Q: The target is the self-protective colicin-like immunity protein from Saccharopolyspora.
Target sequence: MNNVIDSLPPELQGVFIAVLREYDSGLLKSLRTSSEPSQDEREAVEEILSDAFSEHRDADGEPTDRGRLIDDALGKFLLRWPVEG
Starting antibody Fv, heavy then light chain: VH: EVQLVESGGGLVQPGGSLRLSCVASGLSIKGAFMSWVRQAPGKGLEWVSAIKGLWGKTYYSDSVKGRFTISRDSSMNTLYLQMDSLRVEDTAVYFCARHTAGPGSNSKNDNIFLDYWGQGTLVTVSS VL: QSVVTQPPSVSAAPGQKVTISCSGGSFDLEDATVSWYQQLPGTAPKLLIYDNNKRASGIPDRFSGSKSGTSATLDITGLQTGDEADYYCGTYDNSQHRFVFGGGTKLTVL

A model of the two together, with the target as the first chain:
């Protein structure tokens, strides 16, 4: 059975895992053991990756390379599992 | 109960400007992939513009590029379309819609479609 | 100009079947997935079919989609007067980052 992390493109899984491990390892564990994230989990992922993204912008407000990966990872996640509610 | 509600349509002269709003409820537009789609009276659907991701990358059809600007305000959960240098051919009902991806039956890539639509707001460009 | 073509209209009697085609002119549908939208008179479009052949939630099974090579079809069986609407196919062009609709088909139930 594929968990939520496995549904992401392989090239984005690393940054997704790294951000969640830093911000909320309990959420990461939950997503590794389920095939579909709850609405609360989707909301938490959105908030966490948004906060992480904001820390990876340069002085001009443009995303760094890591910022772009975080944005891409969140985008793929939300495209498959949008926040509703 | 996802709901998208467009507003800001009206009558405007050629060369004028108008800003459309799309207020979302039951879904978050932060980081979402959202589009504007229009339909001129008696005509088919035409994709107009999209915004994608937290960074807010924007895309435009050739017919509106340079004249329209898509944007959003995540704190208001609202999508915008700023329409400048309006022409008679921009007369249409304008819908906002959300892109989503299914699990896919044939491909591991994004199988993108438009799952929620607003009811539309009418823009009439006439002298 | 639409790069995806549909017949401008189709008609059939109640209880009958119609098939609405969607084919790429200059756009190659072979590598794309197709979605279908119903627009009842005076209303917004709504999703009927996604991923070529999957029904959206709440859509009855008398609506079905299929895709073969460069062509996609929407079949509607057991036609009802309430099915009278415009029908659009749509697809996402990943290379140009734009969504593309067919020209639309008006279904008349006679």
């Amino acid at each position: 059975m594929n968990n939520v992390i496995d549904s992401l493109p392989p090239e984005l899984q690393g940054v997704f895992i790294a951000v969640l491990r830093e911000y909320d390892s309990g959420l990461l564990k939950s997503l590794r053991t389920s095939s579909e994230p709850s609405q609360d989990e989707r909301e938490a992922v959105e908030e966490i990756l948004s906060d992480a993204f904001s820390e990876h912008r340069d002085a001009d407000g443009e995303p760094t390379d890591r910022g772009r990966l975080i944005d891409d990872a969140l985008g793929k996640f939300l495209l498959r599992w949008p926040v509703e509610g | 109960e996802v709901q998208l509600v467009e507003s800001g349509g009206g009558l405007v002269q050629p060369g004028g400007s108008l800003r459309l709003s799309c207020v979302a409820s039951g879904l978050s537009i932060k980081g979402a992939f959202m589009s504007w789609v229009r339909q001129a009276p008696g005509k088919g659907l035409e994709w107009v513009s999209a915004i994608k991701g937290l960074w807010g990358k924007t895309y435009y059809s050739d017919s509106v590029k340079g004249r329209f600007t898509i944007s959003r305000d995540s704190s208001m959960n609202t999508l915008y379309l700023q329409m400048d240098s309006l022409r008679v051919e921009d007369t249409a009902v304008y819908f906002c819609a959300r892109h989503t991806a299914g699990p896919g039956s044939n491909s591991k890539n994004d199988n993108i479609f438009l799952d929620y639509w607003g009811q539309g707001t009418l823009v009439t460009v006439s002298s | 100009q639409s790069v995806v073509t549909q017949p401008p209209s189709v008609s059939a009697a109640p209880g009958q079947k119609v098939t609405i085609s969607c084919s790429g002119g200059s756009f190659d549908l072979e590598d794309a997935t197709v979605s279908w939208y119903q627009q009842l008179p005076g209303t917004a479009p709504k999703l009927l079919i996604y991923d070529n052949n999957k029904r959206a939630s709440g859509i009855p099974d008398r609506f079905s989609g299929s895709k073969s090579g460069t062509s996609a079809t929407l079949d509607i069986t057991g036609l009802q007067t309430g099915d009278e609407a415009d029908y659009y196919c749509g697809t996402y062009d990943n290379s140009q980052h734009r969504f593309v609709f067919g020209g639309g088909t008006k279904l008349t139930v006679l």
Every structure and binding outcome discussed here was computed by a structure prediction model, and none was measured. Counting straight along the heavy chain, the first round makes two mutations: A32L in CDR-H1 and G56D in CDR-H2. Is the A32L/G56D variant worth synthesizing if the goal is tighter predicted binding?

A: No, it is predicted to bind much worse, so the starting design remains the incumbent. Neither heavy-chain Ala32 nor Gly56 has a steady contact with the target to lose, yet the variant no longer settles into a reliable modelled position. Leu32 adds greasy bulk and Asp56 adds a negative charge. The contacts don't show which is to blame.

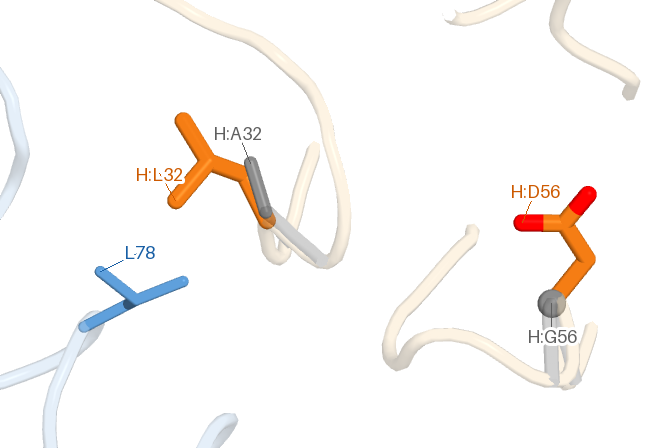
Close-up of heavy-chain A32L/G56D near the target's Leu78, with the old side chains in gray, the new ones in orange and the target's residues in blue. These views use one predicted model apiece and draw its polar contacts as dashes; the text follows the consensus of the predictions, so the two can differ.

Q: Next is S28T, also in CDR-H1. Heavy-chain Ser28 hydrogen-bonds to the target's Glu46 and packs against its Val83. If S28T goes into the binder, is the complex with the target predicted to be more or less stable?

A: Less stable, by prediction, and the incumbent stays. Thr28 keeps the packing on Val83 and adds a backbone-to-backbone hydrogen bond there, but the bond to Glu46 disappears. Elsewhere, heavy-chain Lys30 gains a salt bridge with Glu46 and Trp55 packs on the target's Phe53. Since those gains don't rescue the ranking, the lost polar contact at Glu46 may matter more, though that is only an inference.

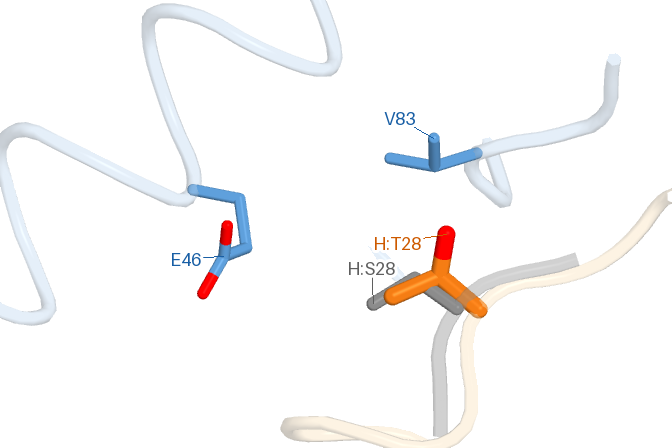
Close-up of heavy-chain S28T beside the target's Glu46 and Val83.

Q: This round pairs L54M in CDR-H2 with T100F in CDR-H3. Heavy-chain Leu54 packs among the target's Ser50, Phe53, Asp71 and Leu74, and its backbone hydrogen-bonds to Asp71. The side chain of Thr100 hydrogen-bonds to the backbone of the target's Leu79. After L54M/T100F, is binding to the target predicted to go down?

A: Yes, it is predicted to go down sharply, and the incumbent stays. The model finds no dependable placement for the variant, so neither set of contacts can be counted on. Met54 is still greasy, while Phe100 is far bulkier than threonine and has no hydroxyl to offer. That makes T100F a suspect, but the pair doesn't separate the two effects.

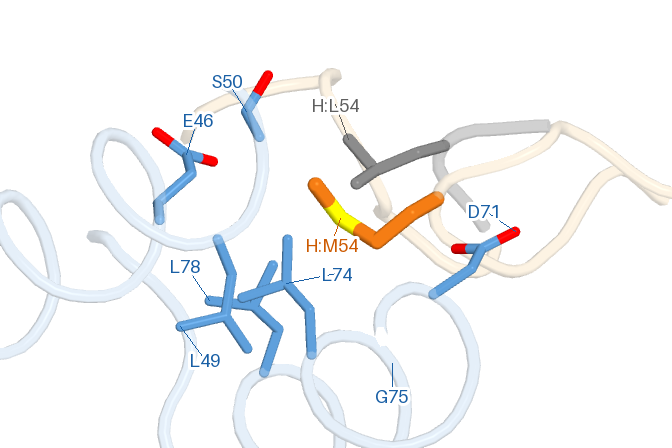
Close-up of heavy-chain L54M, laid onto the earlier design's pose, with target residues including Ser50, Asp71 and Leu74.

Q: Now two CDR-H3 mutations, G102N and Y116F. Heavy-chain Gly102 lightly touches the target's Arg80, and Tyr116 lightly touches its Glu84. With G102N/Y116F, is predicted binding to the target tightened or loosened?

A: Loosened, by the look of the prediction, so the incumbent stays. Asn102 still only grazes Arg80, and Phe116 still only grazes Glu84. Asparagine brings a larger polar side chain and phenylalanine drops a hydroxyl, but the contacts hardly change and don't explain the result.

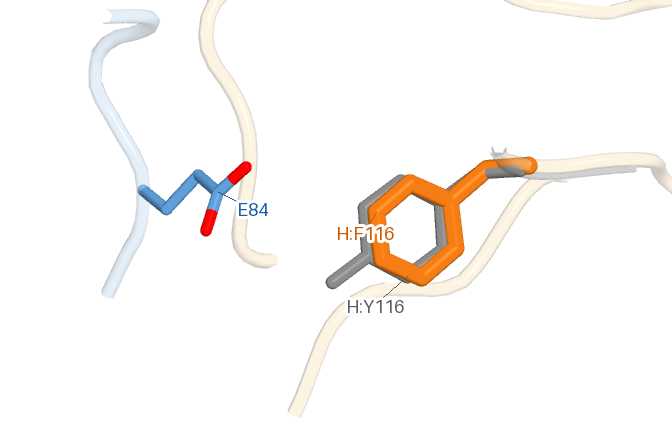
Close-up of heavy-chain Y116F near the target's Glu84.

Q: F33Y in CDR-H1 comes with L54K in CDR-H2. Heavy-chain Phe33 packs on the target's Leu79, and Leu54 holds the position already described, among the target's Ser50, Phe53, Asp71 and Leu74. Is F33Y/L54K worth making if the aim is tighter predicted binding?

A: No, it is expected to bind much worse, and the incumbent stays. Again there is no trustworthy modelled pose. Lysine could in principle attract Asp71, but its charge probably suits the greasy surroundings of Phe53 and Leu74 poorly. Tyr33 also adds a polar hydroxyl near Leu79, so the blame can't be assigned to one mutation.

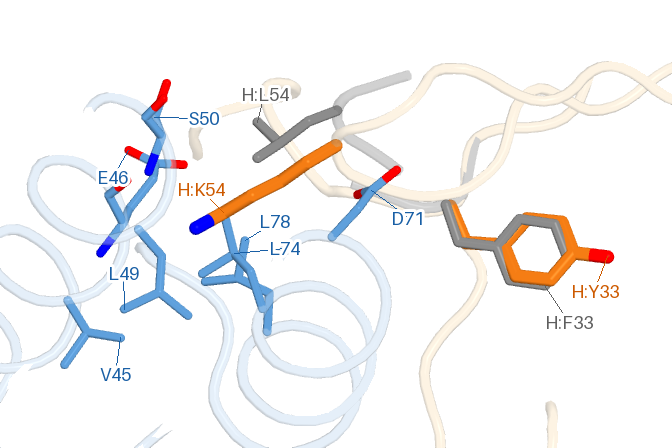
Close-up of heavy-chain F33Y/L54K, laid onto the earlier design's pose, with target residues including Ser50, Asp71, Leu74 and Leu78.

Q: L27F in CDR-H1 is combined with T100P in CDR-H3. Heavy-chain Leu27 brushes the target's Val83, Glu84 and Gly85, while Thr100 has its side-chain hydrogen bond to the backbone of the target's Leu79. Is L27F/T100P predicted to make the complex more or less stable?

A: Much less stable, according to the prediction, and the incumbent stays. The variant has no reliable pose. Phe27 is larger than leucine, and Pro100 cannot replace threonine's side-chain hydrogen bond. Either change could contribute, and this round doesn't isolate them.

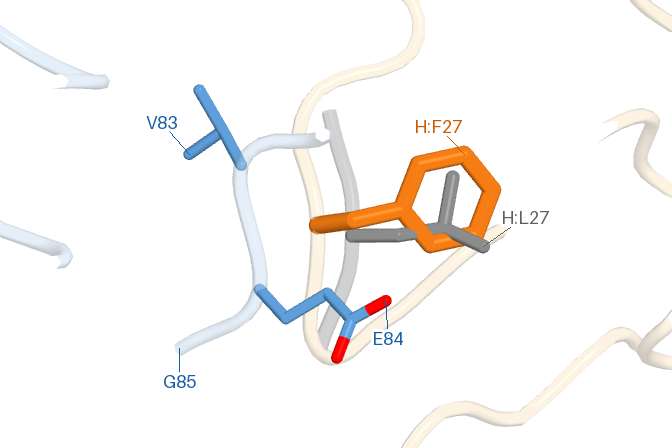
Close-up of heavy-chain L27F, laid onto the earlier design's pose, beside the target's Val83, Glu84 and Gly85.

Q: A32L returns, this time with Y116R in CDR-H3. In the incumbent, heavy-chain Ala32 has no steady target contact and Tyr116 only grazes the target's Glu84. After A32L/Y116R, is predicted binding to the target going down?

A: No, it is predicted to go up, and A32L/Y116R becomes part of the incumbent. Leu32 now packs on the target's Leu78, a greasy-on-greasy match that plausibly helps. Arg116 makes no steady contact. Heavy-chain Arg98 stops packing on the target's Pro82, Thr100 loses its hydrogen bond to Leu79, and Asp115 is no longer close to the like-charged Glu84. Because A32L did badly beside G56D, its partner clearly matters, and the gain can't be credited to either mutation alone.

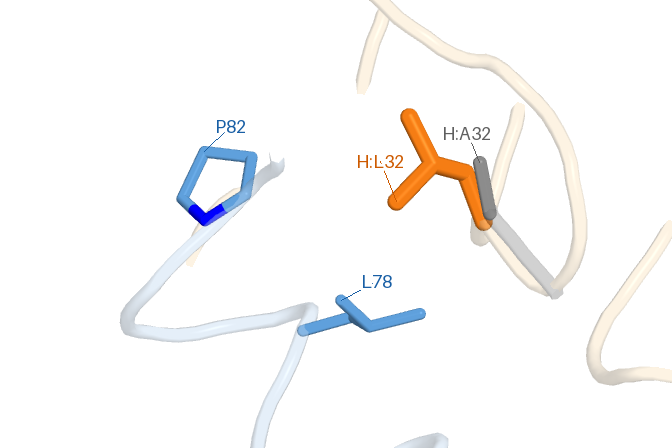
Close-up of heavy-chain A32L near the target's Leu78 and Pro82.

Q: On that new incumbent come two CDR-H3 mutations, R98H and A101I. Heavy-chain Arg98 forms a salt bridge with the target's Glu84. Ala101 packs on the target's Leu79 and shares a backbone-to-backbone hydrogen bond with it. With R98H/A101I, is predicted binding tightened or loosened?

A: Loosened considerably, by prediction, so the incumbent stays. His98 packs on Pro82 but gives up the salt bridge, which Arg116 now makes with Glu84 instead. Ile101 packs on both Leu79 and Arg80 yet loses the backbone hydrogen bond, while Thr100 regains its own bond to the Leu79 backbone. One reading is that isoleucine is too bulky for this close approach, although R98H may share the blame.

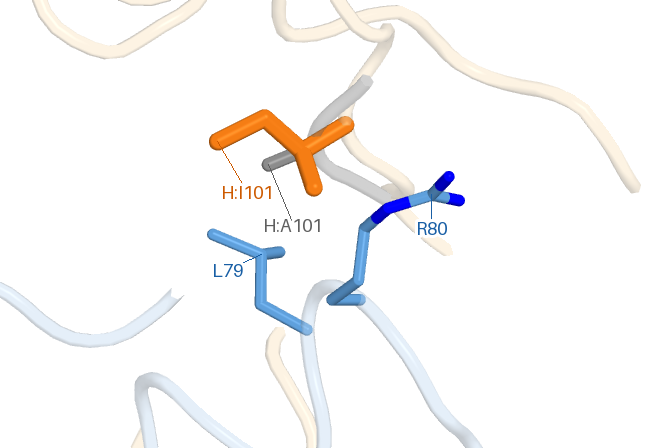
Close-up of heavy-chain A101I beside the target's Leu79 and Arg80.

Q: G31P stands alone in this round. Heavy-chain Gly31, in CDR-H1, lightly touches the target's Gly75 and Leu78. Is G31P worth synthesizing if the goal is tighter predicted binding?

A: No, it is predicted to bind worse, and the incumbent stays. Pro31 itself gains packing on Glu46 and Leu78, and Arg116 picks up a salt bridge with Glu84. However, Ser28 loses its backbone hydrogen bond and packing at Val83, Lys30 stops packing on Glu46, and Asp115 again sits near like-charged Glu84. The larger residue may be displacing its neighbours from better contacts.

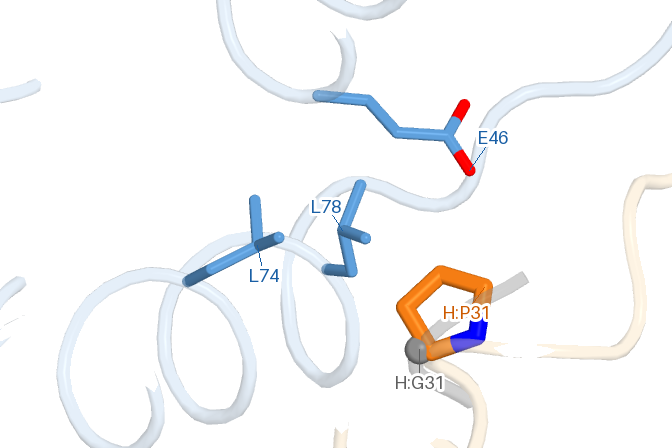
Close-up of heavy-chain G31P near the target's Glu46, Leu74 and Leu78.

Q: The same glycine is changed again, as G31K, together with A101V in CDR-H3. Heavy-chain Ala101 still has its packing and backbone bond at the target's Leu79. If G31K/A101V goes in, is the complex predicted to be more or less stable?

A: Far less stable, by prediction, leaving the incumbent in place. No dependable pose emerges. Lys31 might have been drawn to the target's acidic Glu46, but it is also much larger than glycine, and Val101 is bulkier than alanine. Size is a plausible problem at both sites, with neither isolated.

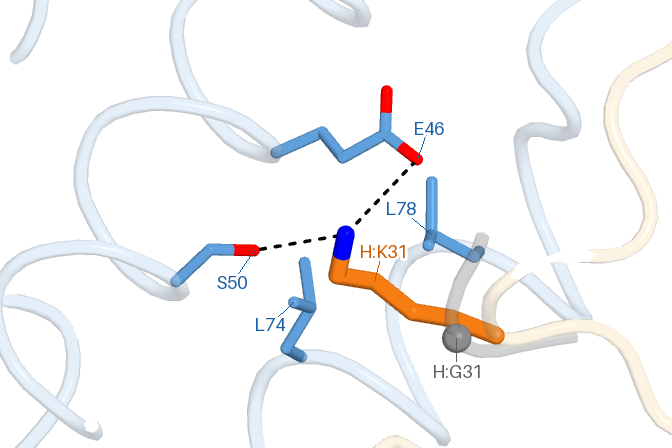
Close-up of heavy-chain G31K near the target's Glu46, Ser50, Leu74 and Leu78.

Q: L32D in CDR-H1 is paired with A101F in CDR-H3. Heavy-chain Leu32 packs on the target's Leu78, and Ala101 sits against its Leu79. After L32D/A101F, is binding predicted to go down?

A: Yes, a large drop is predicted, and the incumbent stays. The model can't place this variant reliably either. Asp32 puts a negative charge where a greasy side chain met Leu78, and Phe101 puts a large ring where alanine fitted. Both look unfavourable, but their effects can't be separated.

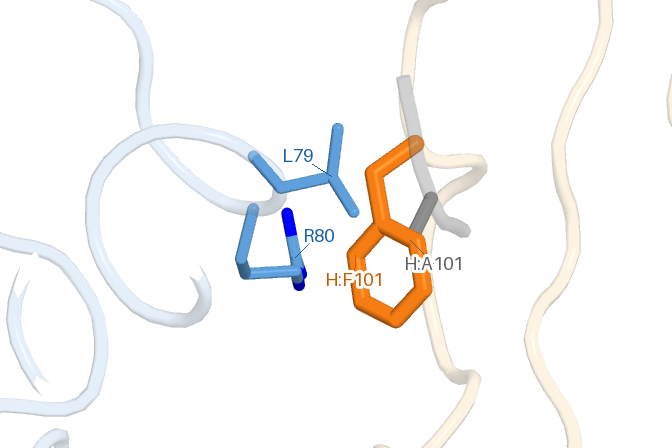
Close-up of heavy-chain A101F beside the target's Leu79 and Arg80.

Q: T100V and P103S both fall in CDR-H3. In the incumbent, heavy-chain Thr100 merely grazes the target's Leu79, and Pro103 merely grazes its Arg80. With T100V/P103S, is predicted binding tightened or loosened?

A: Loosened, and by a wide margin in the prediction, so the incumbent stays. Val100 and Ser103 keep the same slight touches, but the whole modelled pose shifts and Lys30 loses its hydrogen bond to the target's Ser50. The local contacts don't explain why the shift happens.

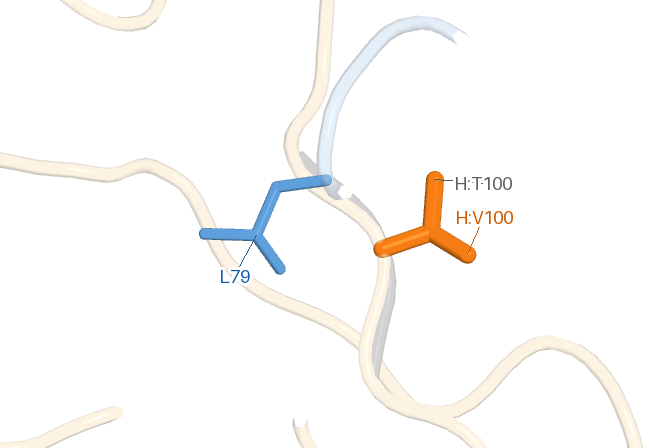
Close-up of heavy-chain T100V near the target's Leu79.

Q: T100V appears again, now with H99D, its neighbour in CDR-H3. Heavy-chain His99 also just grazes the target's Leu79. Is H99D/T100V worth making if the aim is tighter predicted binding?

A: Probably not, since it is predicted to bind worse, and the incumbent stays. Asp99 still grazes Leu79, Val100 reaches lightly toward Arg80 and Pro82 as well, and Leu32 gains packing on Pro82. Those contacts look no poorer, so they don't account for the drop. T100V has lost in both of its pairings, and neither isolates its effect.

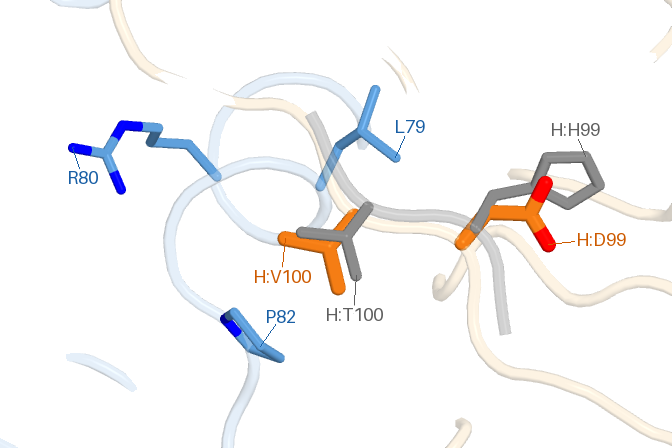
Close-up of heavy-chain H99D/T100V near the target's Leu79, Arg80 and Pro82.

Q: G26A is a single mutation at the start of CDR-H1, where heavy-chain Gly26 makes a backbone-to-backbone hydrogen bond with the target's Gly85. Is G26A predicted to make the complex more or less stable?

A: More stable, by prediction, and G26A joins A32L/Y116R in the incumbent. Ala26 keeps the same hydrogen bond, so the small added methyl group is at least tolerated. The contacts don't reveal where the improvement comes from.

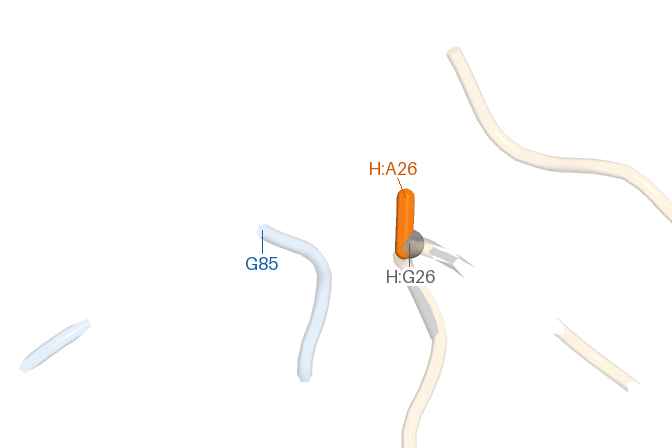
Close-up of heavy-chain G26A beside the target's Gly85.

Q: F33L in CDR-H1 is joined by R98V in CDR-H3. Heavy-chain Phe33 packs on the target's Leu79, and Arg98 holds the salt bridge with its Glu84. After F33L/R98V, is predicted binding going down?

A: No, it is predicted to go up, and both mutations enter the incumbent. Leu33 still packs on Leu79. Val98 has no steady contact, but Arg116 takes over the salt bridge with Glu84, and Pro103 now packs on Arg80. The charge pairing is therefore kept by a different residue, which may be why losing Arg98 is tolerated. The pair's gain can't be divided between its members.

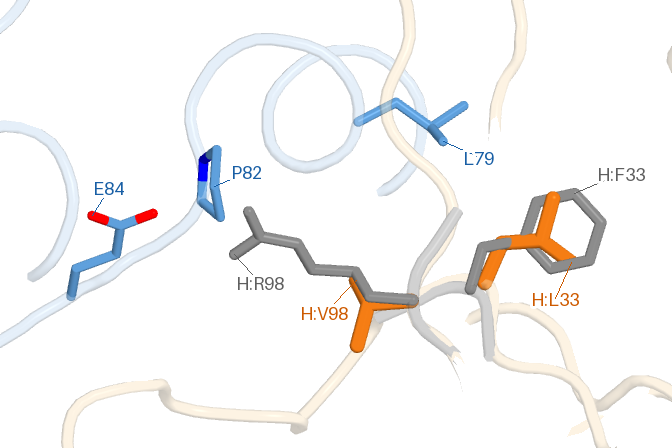
Close-up of heavy-chain F33L/R98V near the target's Leu79, Pro82 and Glu84.

Q: S28I in CDR-H1 goes with G53A in CDR-H2. Heavy-chain Ser28 hydrogen-bonds to the target's Glu46 and meets its Val83 through packing and a backbone hydrogen bond, while Gly53 grazes the target's Asp71. With S28I/G53A, is predicted binding tightened or loosened?

A: Loosened strongly, by prediction, and the incumbent stays. Ile28 keeps both contacts with Val83 but loses the hydrogen bond to Glu46. Lys30 gains a salt bridge there, whereas heavy-chain Val2 stops packing on Glu84. Ala53 still only grazes Asp71. The missing polar contact at position 28 again fits the result, with G53A a possible contributor.

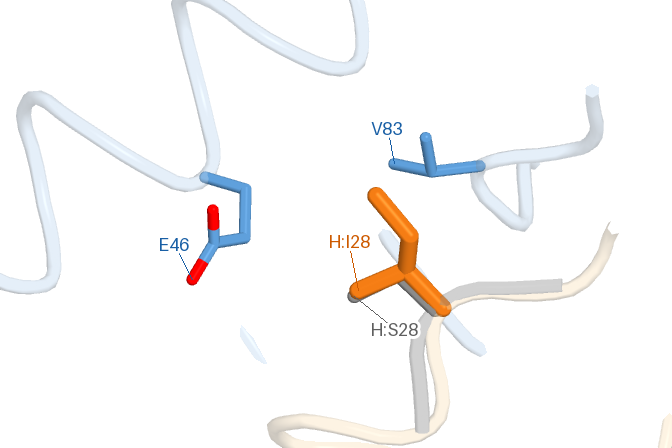
Close-up of heavy-chain S28I beside the target's Glu46 and Val83.

Q: L33D in CDR-H1 is combined with D110Q in CDR-H3. Heavy-chain Leu33 packs on the target's Leu79, and Asp110 forms a salt bridge with its Lys76. Is L33D/D110Q worth synthesizing if the goal is tighter predicted binding?

A: No, it is predicted to bind worse, and the incumbent stays. Asp33 only grazes Leu79, and Gln110 packs on Lys76 without the salt bridge, because glutamine carries no charge. Leu54 also loses its packing on Asp71. Both swaps appear to mismatch polarity or charge, though their shares are unknown.

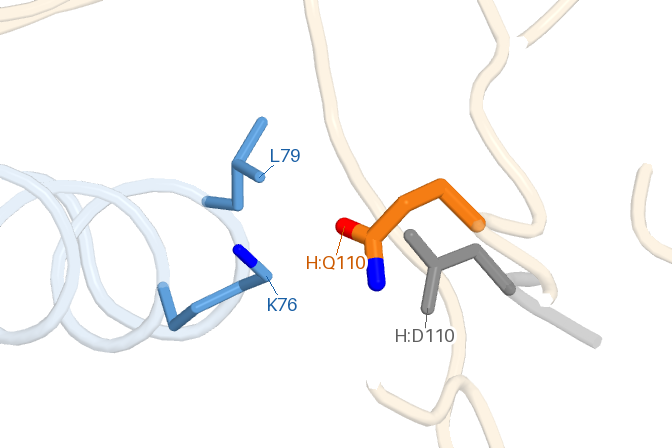
Close-up of heavy-chain D110Q near the target's Lys76 and Leu79.

Q: Which design stands as the overall best, and how does it compare with the start?

A: It is the incumbent carrying G26A, A32L, F33L, R98V and Y116R, all in the heavy chain. It is predicted to bind far better than the starting design, with a confidently modelled interface.
Final design: VH: EVQLVESGGGLVQPGGSLRLSCVASALSIKGLLMSWVRQAPGKGLEWVSAIKGLWGKTYYSDSVKGRFTISRDSSMNTLYLQMDSLRVEDTAVYFCAVHTAGPGSNSKNDNIFLDRWGQGTLVTVSS VL: QSVVTQPPSVSAAPGQKVTISCSGGSFDLEDATVSWYQQLPGTAPKLLIYDNNKRASGIPDRFSGSKSGTSATLDITGLQTGDEADYYCGTYDNSQHRFVFGGGTKLTVL

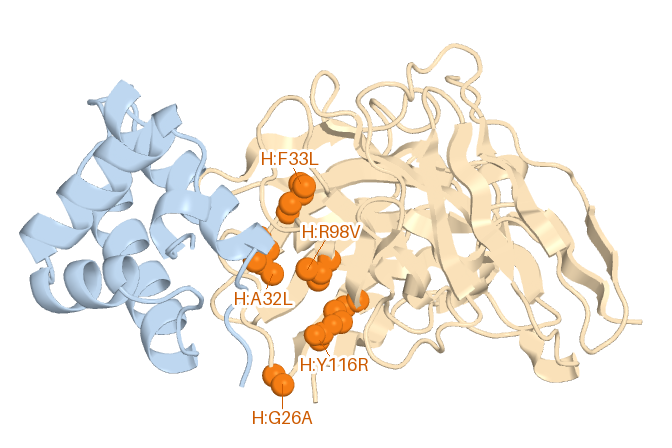
The whole final complex, with the target in pale blue, the binder in pale orange and the side chains that differ from the start as orange spheres.

Q: So what does this target want from a binder?

A: The predictions favor a heavy-chain interface with greasy side chains over the target's helices and a few well-placed polar or charged ones around them. Leucine suits position 32 against the target's Leu78, and leucine or phenylalanine suits 33 against its Leu79. Aspartate fared badly at both, always with a partner mutation. Leu54 is best kept among the target's Ser50, Phe53, Asp71 and Leu74, since both replacements, each made in a pair, came out far worse in the predictions.

Position 101 favors small alanine, which packs on Leu79 while the backbones bond; valine, isoleucine and phenylalanine all came in losing pairs. Gly31 also seems to need to stay small, and proline alone was enough to hurt the prediction. Ser28 should keep its hydrogen bond to Glu46, as even threonine alone ranked worse. Alanine at 26 is the one single mutation predicted to help.

For charge, the predictions favor Asp110 facing the target's Lys76 and an arginine facing its Glu84, a role that can pass from position 98 to 116. Thr100 is safest unchanged, although every test there had a partner and its hydrogen bond isn't part of the final interface. Above all, the predictions advise against bulk at 31 and 101 and negative charge at 32 and 33.